# Molecular recognition of a bacterial HPt domain by a nanobody

The target is a bacterial protein containing an HPt (histidine phosphotransfer) domain, a helical module that typically relays phosphate in signalling. The binder is a nanobody, numbered sequentially along its chain rather than by an antibody scheme.

Target sequence: MDFKHLANELGVGEDIFIELVDSWINSTGEDIVTLESVRDASDINKAVDYAHKIKGASFQLGFNEIAEVAKSVEIRARSGSIEGLAAALGELRTKRVEIMEFRKNFPTHA

Starting nanobody: QVQLVETGGGLVQPGGSLRLSCTASGFTIKGKLATWYRQAPGKQRELVAVISPGDGRTNYTDSVRGRFTISRDNTKNMVYLQMNSLKPEDTAVYYCNVGFLDSWGQGTQVTVSS

The predicted pose of the binder on its target:
């Protein structure tokens, strides 16, 4: 993960990008918790909505692997299935922790 | 229904000022990061300004720093962009976003021309 590169691709300074990352960490953490509450197909719209939110936020920052995981959940949920949701949530949690660790170690001044 | 509506654009001479407004409906902006983006013809949408959800700290791209000011009013559910000392290169459609919403409003056209 290279925040300097991603900030440059988004056309912003690293200070701005770090604020977007902090917001993403917080927002995505809340969305993952909400998705964990989905138990069956009666909650399918919740799965669609919150997977869509994670996908959009992740693509916006260039977190493409994370966005693709969320996209797969969204596609399946739109077709009426929460199959694979638990596995995807595990992957999303792992990737979010990786972002958090990289953020914690990212130098904030040069 | 979740909506973002941008207003306040227009035609202005170089050196002029405009104040853009973003009205959010169907959700509360309090606690959410807010941003302004712009998109010039033939170019990708670029971030211009950001305002933190908590303490209201702001940040800007270098091209607008010192000229543009982002602000918010959580009680009115609105986000603003004050644009001063406008230049032709600021010509674009301006969009707001709150909380990383994937749906965008129509935007508001800003045209800076002599």
């Amino acid at each position: 993960m290279d925040f300097k590169h991603l900030a440059n691709e988004l056309g912003v300074g690293e200070d701005i990008f770090i604020e977007l990352v902090d917001s993403w960490i917080n927002s995505t953490g809340e969305d993952i918790v909400t998705l964990e509450s989905v138990r069956d197909a009666s909650d399918i719209n919740k799965a669609v909505d919150y997977a869509h939110k994670i996908k959009g936020a992740s693509f916006q920052l260039g977190f493409n692997e994370i966005a693709e995981v969320a996209k797969s959940v969204e596609i399946r949920a739109r077709s009426g299935s929460i199959e694979g949701l638990a596995a995807a949530l595990g992957e999303l949690r792992t990737k979010r922790v990786e972002i958090m660790e990289f953020r914690k170690n990212f130098p904030t001044h040069a | 229904q979740v909506q973002l509506v941008e207003t306040g654009g227009g035609l202005v001479q170089p050196g002029g000022s405009l104040r853009l407004s973003c009205t959010a409906s169907g959700f509360t902006i309090k606690g959410k990061l807010a941003t302004w983006y712009r998109q010039a013809p033939g170019k990708q949408r670029e971030l211009v300004a950001v305002i933190s959800p908590g303490d209201g700290r702001t940040n800007y791209t270098d091209s607008v720093r010192g000229r543009f000011t982002i602000s918010r009013d959580n009680t009115k559910n609105m986000v603003y962009l004050q644009m001063n000392s406008l230049k032709p290169e600021d010509t674009a459609v301006y969009y707001c976003n709150v909380g990383f919403l994937d749906s965008w409003g129509q935007g508001t056209q800003v045209t800076v021309s002599s």

The site is almost entirely helical. It combines the target's nonpolar I16, L20, W24 and L61 with polar residues such as E19, S23, H52, K53 and Q60, plus V12 from a loop. Nothing here is measured in a laboratory: every structure and outcome is a computed prediction. Each variant is built on the reference, the best design up to that point, and compared with it.

## S to W at position 52

The binder's S52, in CDR2, hydrogen-bonds to the target's E19. The predicted change in binding is a decrease, and the starting design remains the reference. No reliable pose emerges, though the much larger ring may be hard to accommodate in this setting.

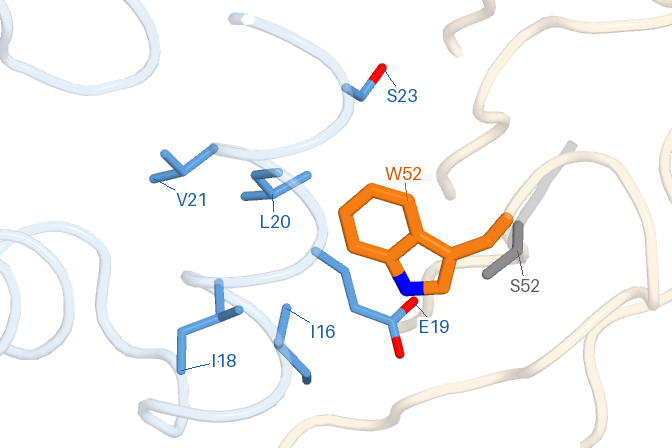
S to W at position 52, laid onto the earlier pose near target E19 and L20, with the old side chain gray, the new one orange and target residues blue. Only one of the repeated predictions is pictured each time, with dashes for its possible hydrogen bonds; the description keeps to bonds found in a majority of the models.

## L to M at position 33, T to M at 35, F to V at 100

In CDR1, L33 rests on the target's L20 and S23, while T35 grazes L20. In CDR3, F100 contacts the target's L20, S23, W24, A57 and L61. Predicted binding goes down, so the swaps are dropped. The complex is uncertain, but valine is probably too short to cover the same surface as phenylalanine.

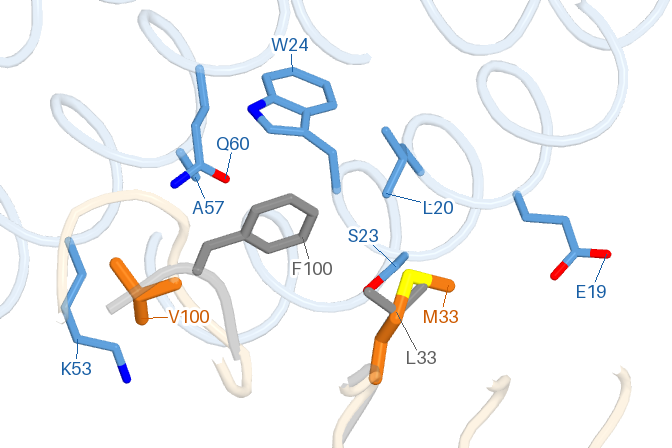
F to V at position 100 and L to M at 33, overlaid on the earlier pose near target L20, S23 and W24.

## L to Y at position 101

The binder's L101, in CDR3, only brushes the target's Q60. This variant is expected to be far better able to bind, and it becomes the reference.

Y101 lies against the target's K53, and the pose shifts. The binder's F100 trades target L20 for K53, L33 reaches target E19, and W104 reaches target D49, while D102 stops packing on target H52 but keeps its hydrogen bond. An aromatic face suits lysine's long carbon chain and positive tip, which plausibly explains the gain from this single swap.

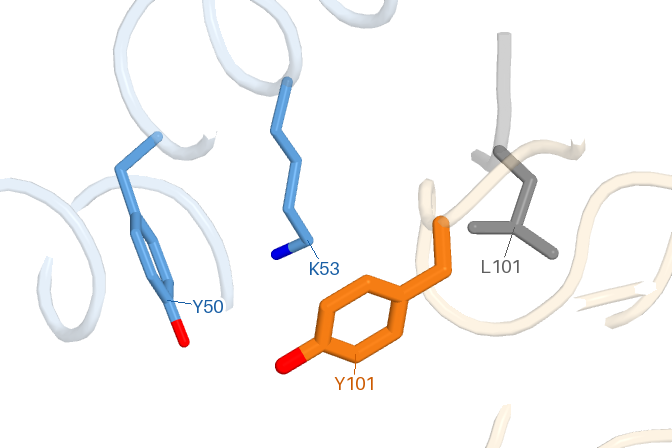
L to Y at position 101, with target Y50 and K53.

## N to S at position 97, F to K at 100, D to H at 102

Within CDR3, N97 skims the target's Q60, F100 sits among target S23, W24, S27, K53, A57 and L61, and D102 hydrogen-bonds to target H52. The computed effect is a large decrease in binding, and the reference stands. No dependable pose is found. Lysine at 100 would bring positive charge to a partly nonpolar surface beside the target's K53, a likely mismatch.

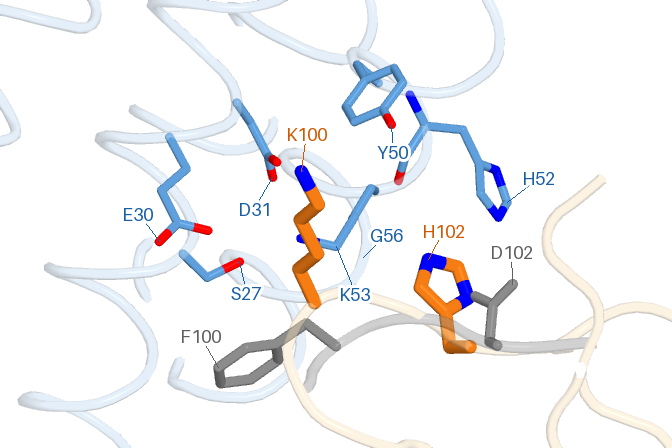
F to K at position 100 and D to H at 102, overlaid on the earlier pose near target H52 and K53.

## S to W at position 52, alongside Y101

In the present reference, the binder's S52 makes only glancing contact with the target's E19. Predicted binding falls sharply, and the swap is discarded. The placement is again unresolved. Since serine has little contact to lose, the difficulty probably lies in fitting tryptophan into this version of the interface.

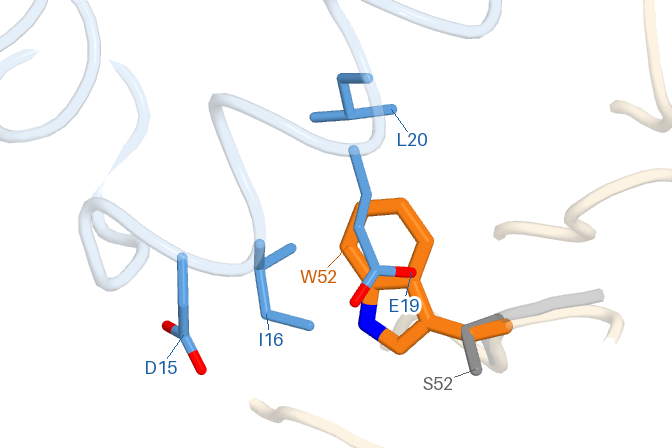
S to W at position 52, overlaid on the earlier pose near target I16, E19 and L20.

## N to H at position 59, F to N at 100, D to Y at 102

N59, in CDR2, leans on the target's I16. F100 covers the patch around target W24, and D102 bonds to target H52. The variant is predicted to be less able to bind and is not kept.

In a shifted pose, H59 adds a hydrogen bond to target E19, Y102 rests on target G56 and A57, and the binder's K32 pairs with target E30. N100 hydrogen-bonds to target T28 and D31 but leaves W24 and L61. The new polar links apparently fail to repay the lost nonpolar packing.

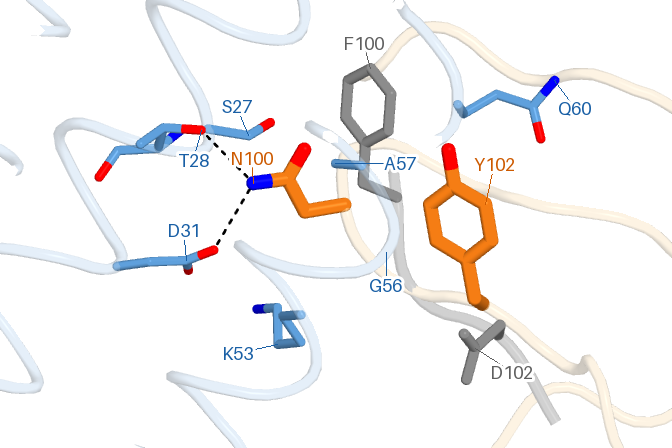
F to N at position 100 and D to Y at 102, with target T28, D31, G56 and A57.

## L to I at position 33, S to R at 52, Y to L at 101

The binder's L33 contacts target E19 and L20, S52 grazes target E19, and Y101 lies on target K53. The modelled change in binding is a large decrease, leaving the reference in place.

The pose moves, I33 meets target L20 and S23, and R52 forms a salt bridge with target E19. However, positions 100 and 101 both lose target K53, and the binder's W104 loses target D49 and H52. Reversing the earlier tyrosine gain probably outweighs the new charge pair.

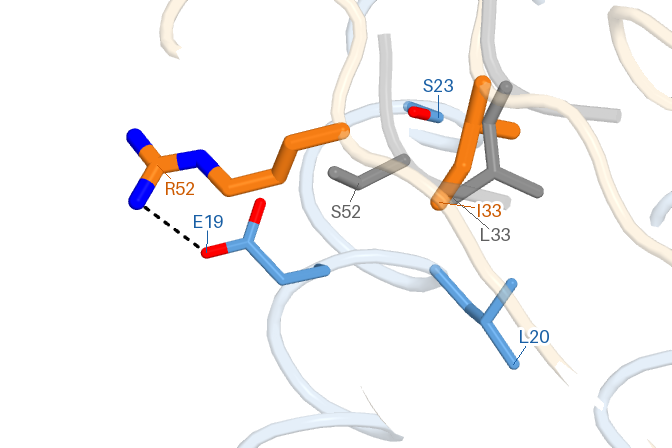
L to I at position 33 and S to R at 52, with target E19, L20 and S23.

## S to I at position 52, F to L at 100, Y to E at 101

The binder's S52 sits at the edge of target E19, while F100 and Y101 both meet target K53. Predicted binding drops steeply, and none of the swaps is retained. There is no trustworthy pose. Glutamate could in principle pair with lysine, but removing both rings likely costs too much packing.

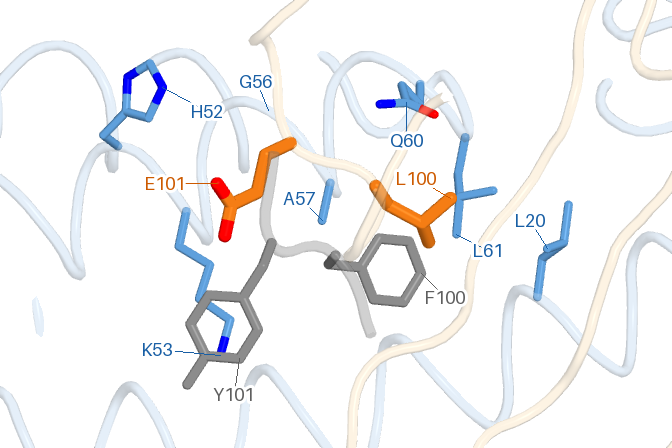
F to L at position 100 and Y to E at 101, with target K53, A57 and Q60.

## S to W at position 52, G to Q at 99, F to W at 100

The binder's S52 brushes target E19, G99 in CDR3 brushes target S27 and K53, and F100 occupies the patch around target W24. The variant is expected to be better able to bind, and all three swaps enter the reference.

W100 keeps phenylalanine's contacts, adds target L20 and hydrogen-bonds to target S23, as suits a larger ring carrying an NH donor. Q99 makes a backbone hydrogen bond with target K53. W52 settles on target E19 and L20, which the binder's L33 gives up. Because W52 alone is unfavorable, its fit seems to depend on the accompanying swaps, although their shares of the gain cannot be separated.

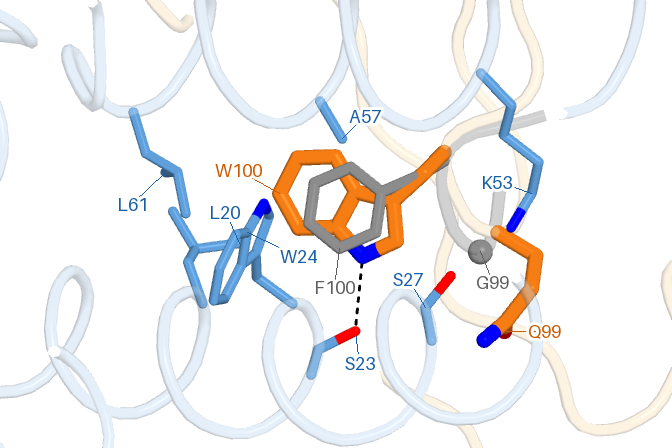
F to W at position 100 and G to Q at 99, with target L20, S23, W24 and K53.

## N to L at position 59, W to I at 100, D to N at 102

The binder's N59 touches target I16, W100 spans target L20 to L61 while bonding to S23, and D102 bonds to target H52. The predicted change is a large loss of binding, so the reference holds. The pose is uncertain. Isoleucine is nonpolar but lacks tryptophan's breadth and its donor, which may account for the loss.

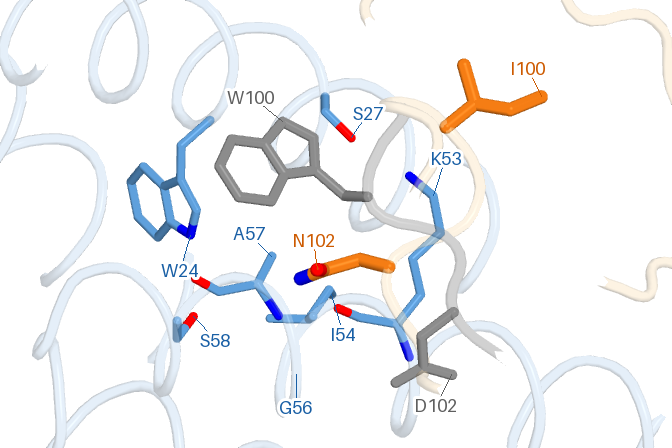
W to I at position 100 and D to N at 102, overlaid on the earlier pose near target W24, K53 and A57.

## W to V at position 52, W to T at 100, Y to V at 101

The binder's W52 covers target E19 and L20, W100 covers the W24 patch, and Y101 meets target K53. Computed binding is far down, and the variant is set aside. No convincing complex forms, presumably because short branched side chains cannot fill the space of these rings.

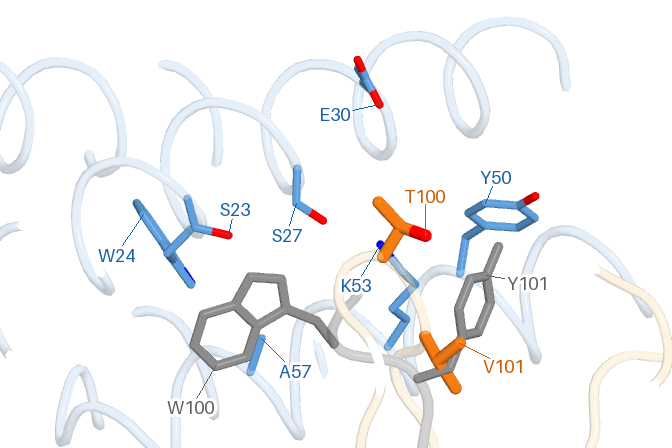
W to T at position 100 and Y to V at 101, overlaid on the earlier pose near target W24 and K53.

## N to Y at position 59, W to S at 100, D to N at 102

The binder's N59 rests on target I16, W100 packs around target W24, and D102 bonds to target H52. The variant is predicted to be much less able to bind and is not carried forward. Its placement is unclear, but serine at 100 would probably leave the nonpolar patch uncovered.

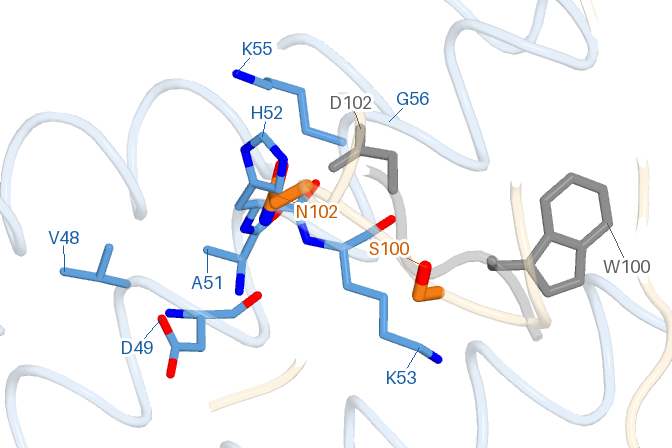
W to S at position 100 and D to N at 102, overlaid on the earlier pose near target H52, K53 and G56.

## P to A at position 53, N to Q at 97, D to Q at 102

Neither P53, in CDR2, nor N97 has a lasting target contact, while D102 hydrogen-bonds to the target's H52. The predicted change in binding is an increase, and this variant becomes the reference.

The pose shifts so that the binder's Q97, Q102 and framework Y37 all hydrogen-bond to target Q60. Q102 also packs on target H52 and G56. The binder's L33 regains target L20 and S23 as W52 leaves L20. Glutamine's extra length and its ability to both donate and accept hydrogen bonds plausibly support this network. A53 makes no steady contact, so any contribution from it is unexplained.

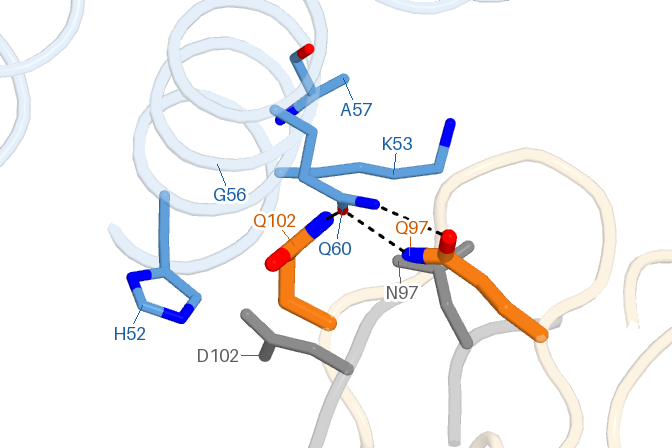
D to Q at position 102 and N to Q at 97, with target H52, G56 and Q60.

## L to P at position 33, R to Y at 57, N to Y at 59

The binder's L33 packs against target L20 and S23. In CDR2, R57 forms a salt bridge with target E19, and N59 bonds to target D15 while touching I16. Predicted binding falls a long way, and the reference is unchanged. With no reliable pose, the cause is open: the charge pair is removed, and proline may distort CDR1.

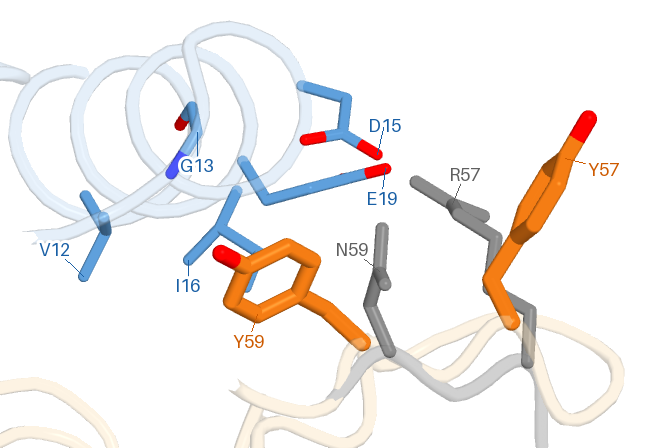
R to Y at position 57 and N to Y at 59, overlaid on the earlier pose near target D15, I16 and E19.

## T to Y at position 35

The binder's T35 makes only slight contact with the target's L20. The variant is expected to be far less able to bind, so threonine stays. No clear pose results. Light contact need not mean spare room, and tyrosine probably crowds the interface or neighboring binder residues.

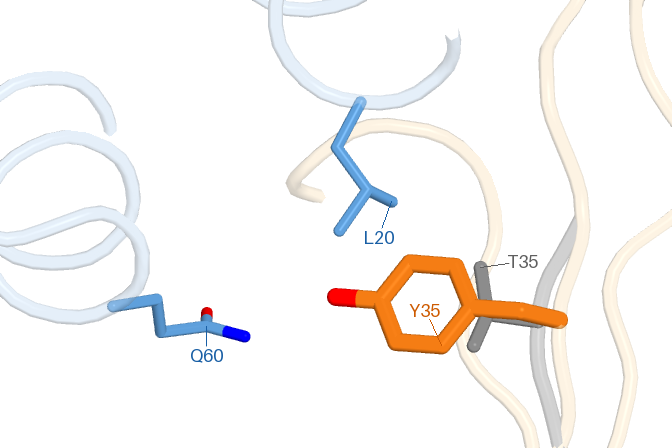
T to Y at position 35, overlaid on the earlier pose near target L20 and Q60.

## Q to Y at position 102

The binder's Q102 lies on target H52 and G56 and hydrogen-bonds to target Q60. The computed change in binding is a large decrease, so glutamine stays. Y102 retains the H52 contact but loses the other two. This single swap suggests that a flexible amide reaching target Q60 is worth more here than a ring.

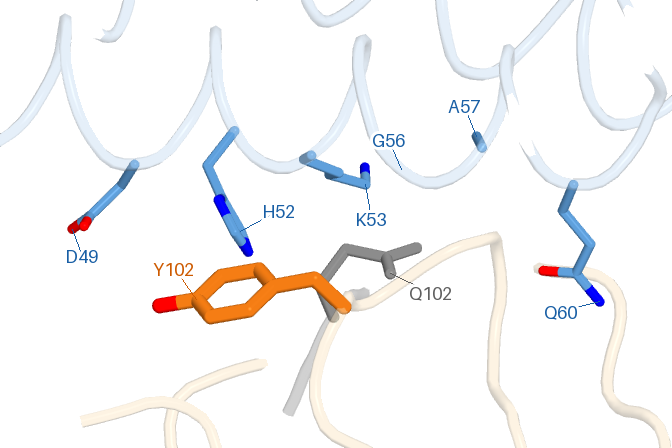
Q to Y at position 102, with target H52, G56 and Q60.

## V to I at position 50, Q to Y at 97, W to L at 100

V50, in CDR2, grazes the target's I16 and L20. Q97 bonds to target Q60, and W100 contacts target L20, S23, W24, A57, Q60 and L61. Predicted binding is sharply down, and the swaps are dropped. The complex is unresolved, but losing the amide and the large ring plausibly weakens both polar and nonpolar recognition.

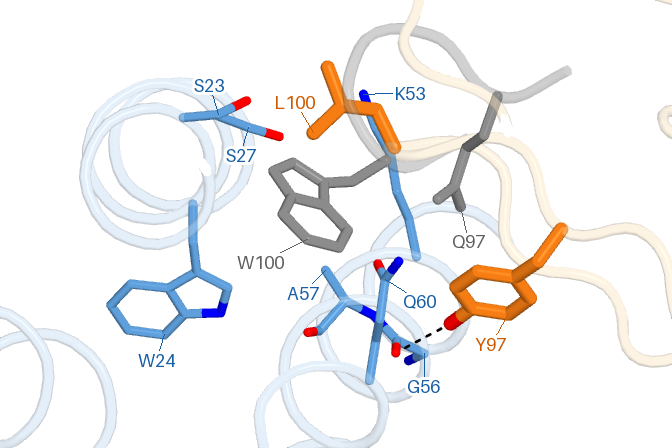
W to L at position 100 and Q to Y at 97, with target W24, A57 and Q60.

## L to V at position 33, R to L at 57, Q to Y at 99

The binder's L33 meets target L20 and S23, and R57 pairs with target E19. Q99 rests on target S27 and bonds to target E30 and, through backbone, K53. The variant is predicted to be much less able to bind and is not adopted. No pose is dependable, though losing polar partners for the target's two glutamates is a possible cause.

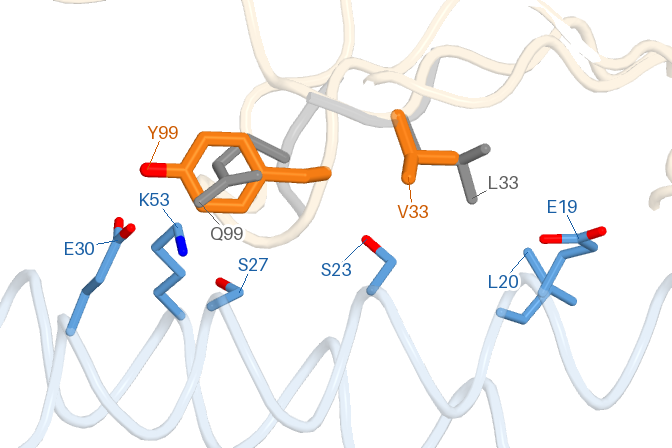
Q to Y at position 99 and L to V at 33, overlaid on the earlier pose near target L20, S27 and E30.

## L to T at position 33, W to F at 100, Y to H at 101

The binder's L33 touches target L20 and S23, W100 fills the W24 patch and bonds to target S23, and Y101 lies on target K53. The predicted change is a large decrease in binding, and the reference stands. The pose is uncertain. Phenylalanine serves at 100 in earlier references, so the loss may reflect shrinking all three side chains together.

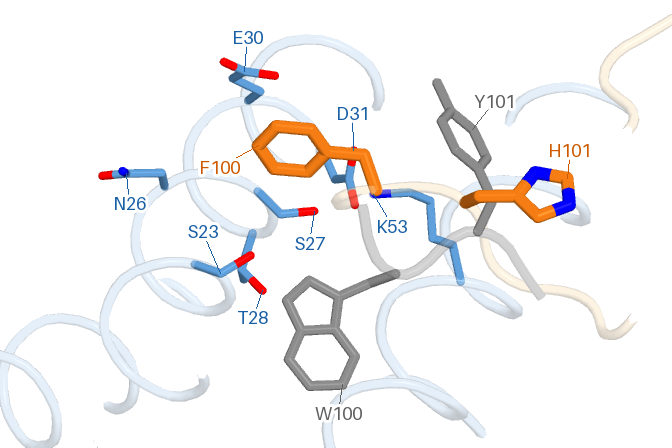
W to F at position 100 and Y to H at 101, overlaid on the earlier pose near target S23, S27 and K53.

## The resulting design and what the target favors

The best design overall carries W52, A53, Q97, Q99, W100, Y101 and Q102. It is predicted to bind far better than the starting nanobody, with a confidently modelled interface.

Final nanobody: QVQLVETGGGLVQPGGSLRLSCTASGFTIKGKLATWYRQAPGKQRELVAVIWAGDGRTNYTDSVRGRFTISRDNTKNMVYLQMNSLKPEDTAVYYCQVQWYQSWGQGTQVTVSS

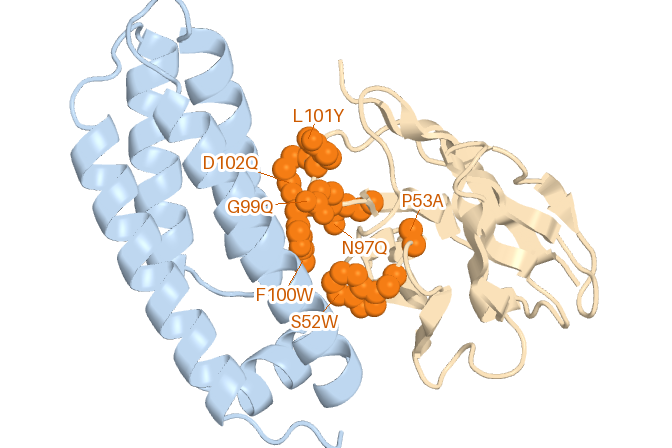
The whole final complex, with the target pale blue, the binder pale orange and side chains that differ from the start as orange spheres.

The predictions favor an aromatic center in CDR3: tryptophan at 100 over the target's L20, W24, A57 and L61, with a hydrogen bond to S23, and tyrosine at 101 against target K53. The tyrosine is the only gain isolated by a single swap. Around this center, they favor glutamines at 97 and 102 for target Q60, joined by the binder's Y37, and at 99 for target E30.

On the other side of the site, the favored design places leucines at 33 and 47 on target L20, arginine at 57 opposite target E19, and asparagine at 59 beside target D15. These assignments rest on modelled contacts rather than single swaps. Tryptophan at 52 also meets target E19, but is favored only in combination with the changes at 99 and 100.

The predictions argue against tyrosine at 35 or 102 and against adding tryptophan at 52 alone. Every variant with a nonaromatic residue at 100, or with tyrosine replaced at 101, also fares worse, although other swaps always accompany these. A new salt bridge or hydrogen bond does not appear to compensate for losing that aromatic packing.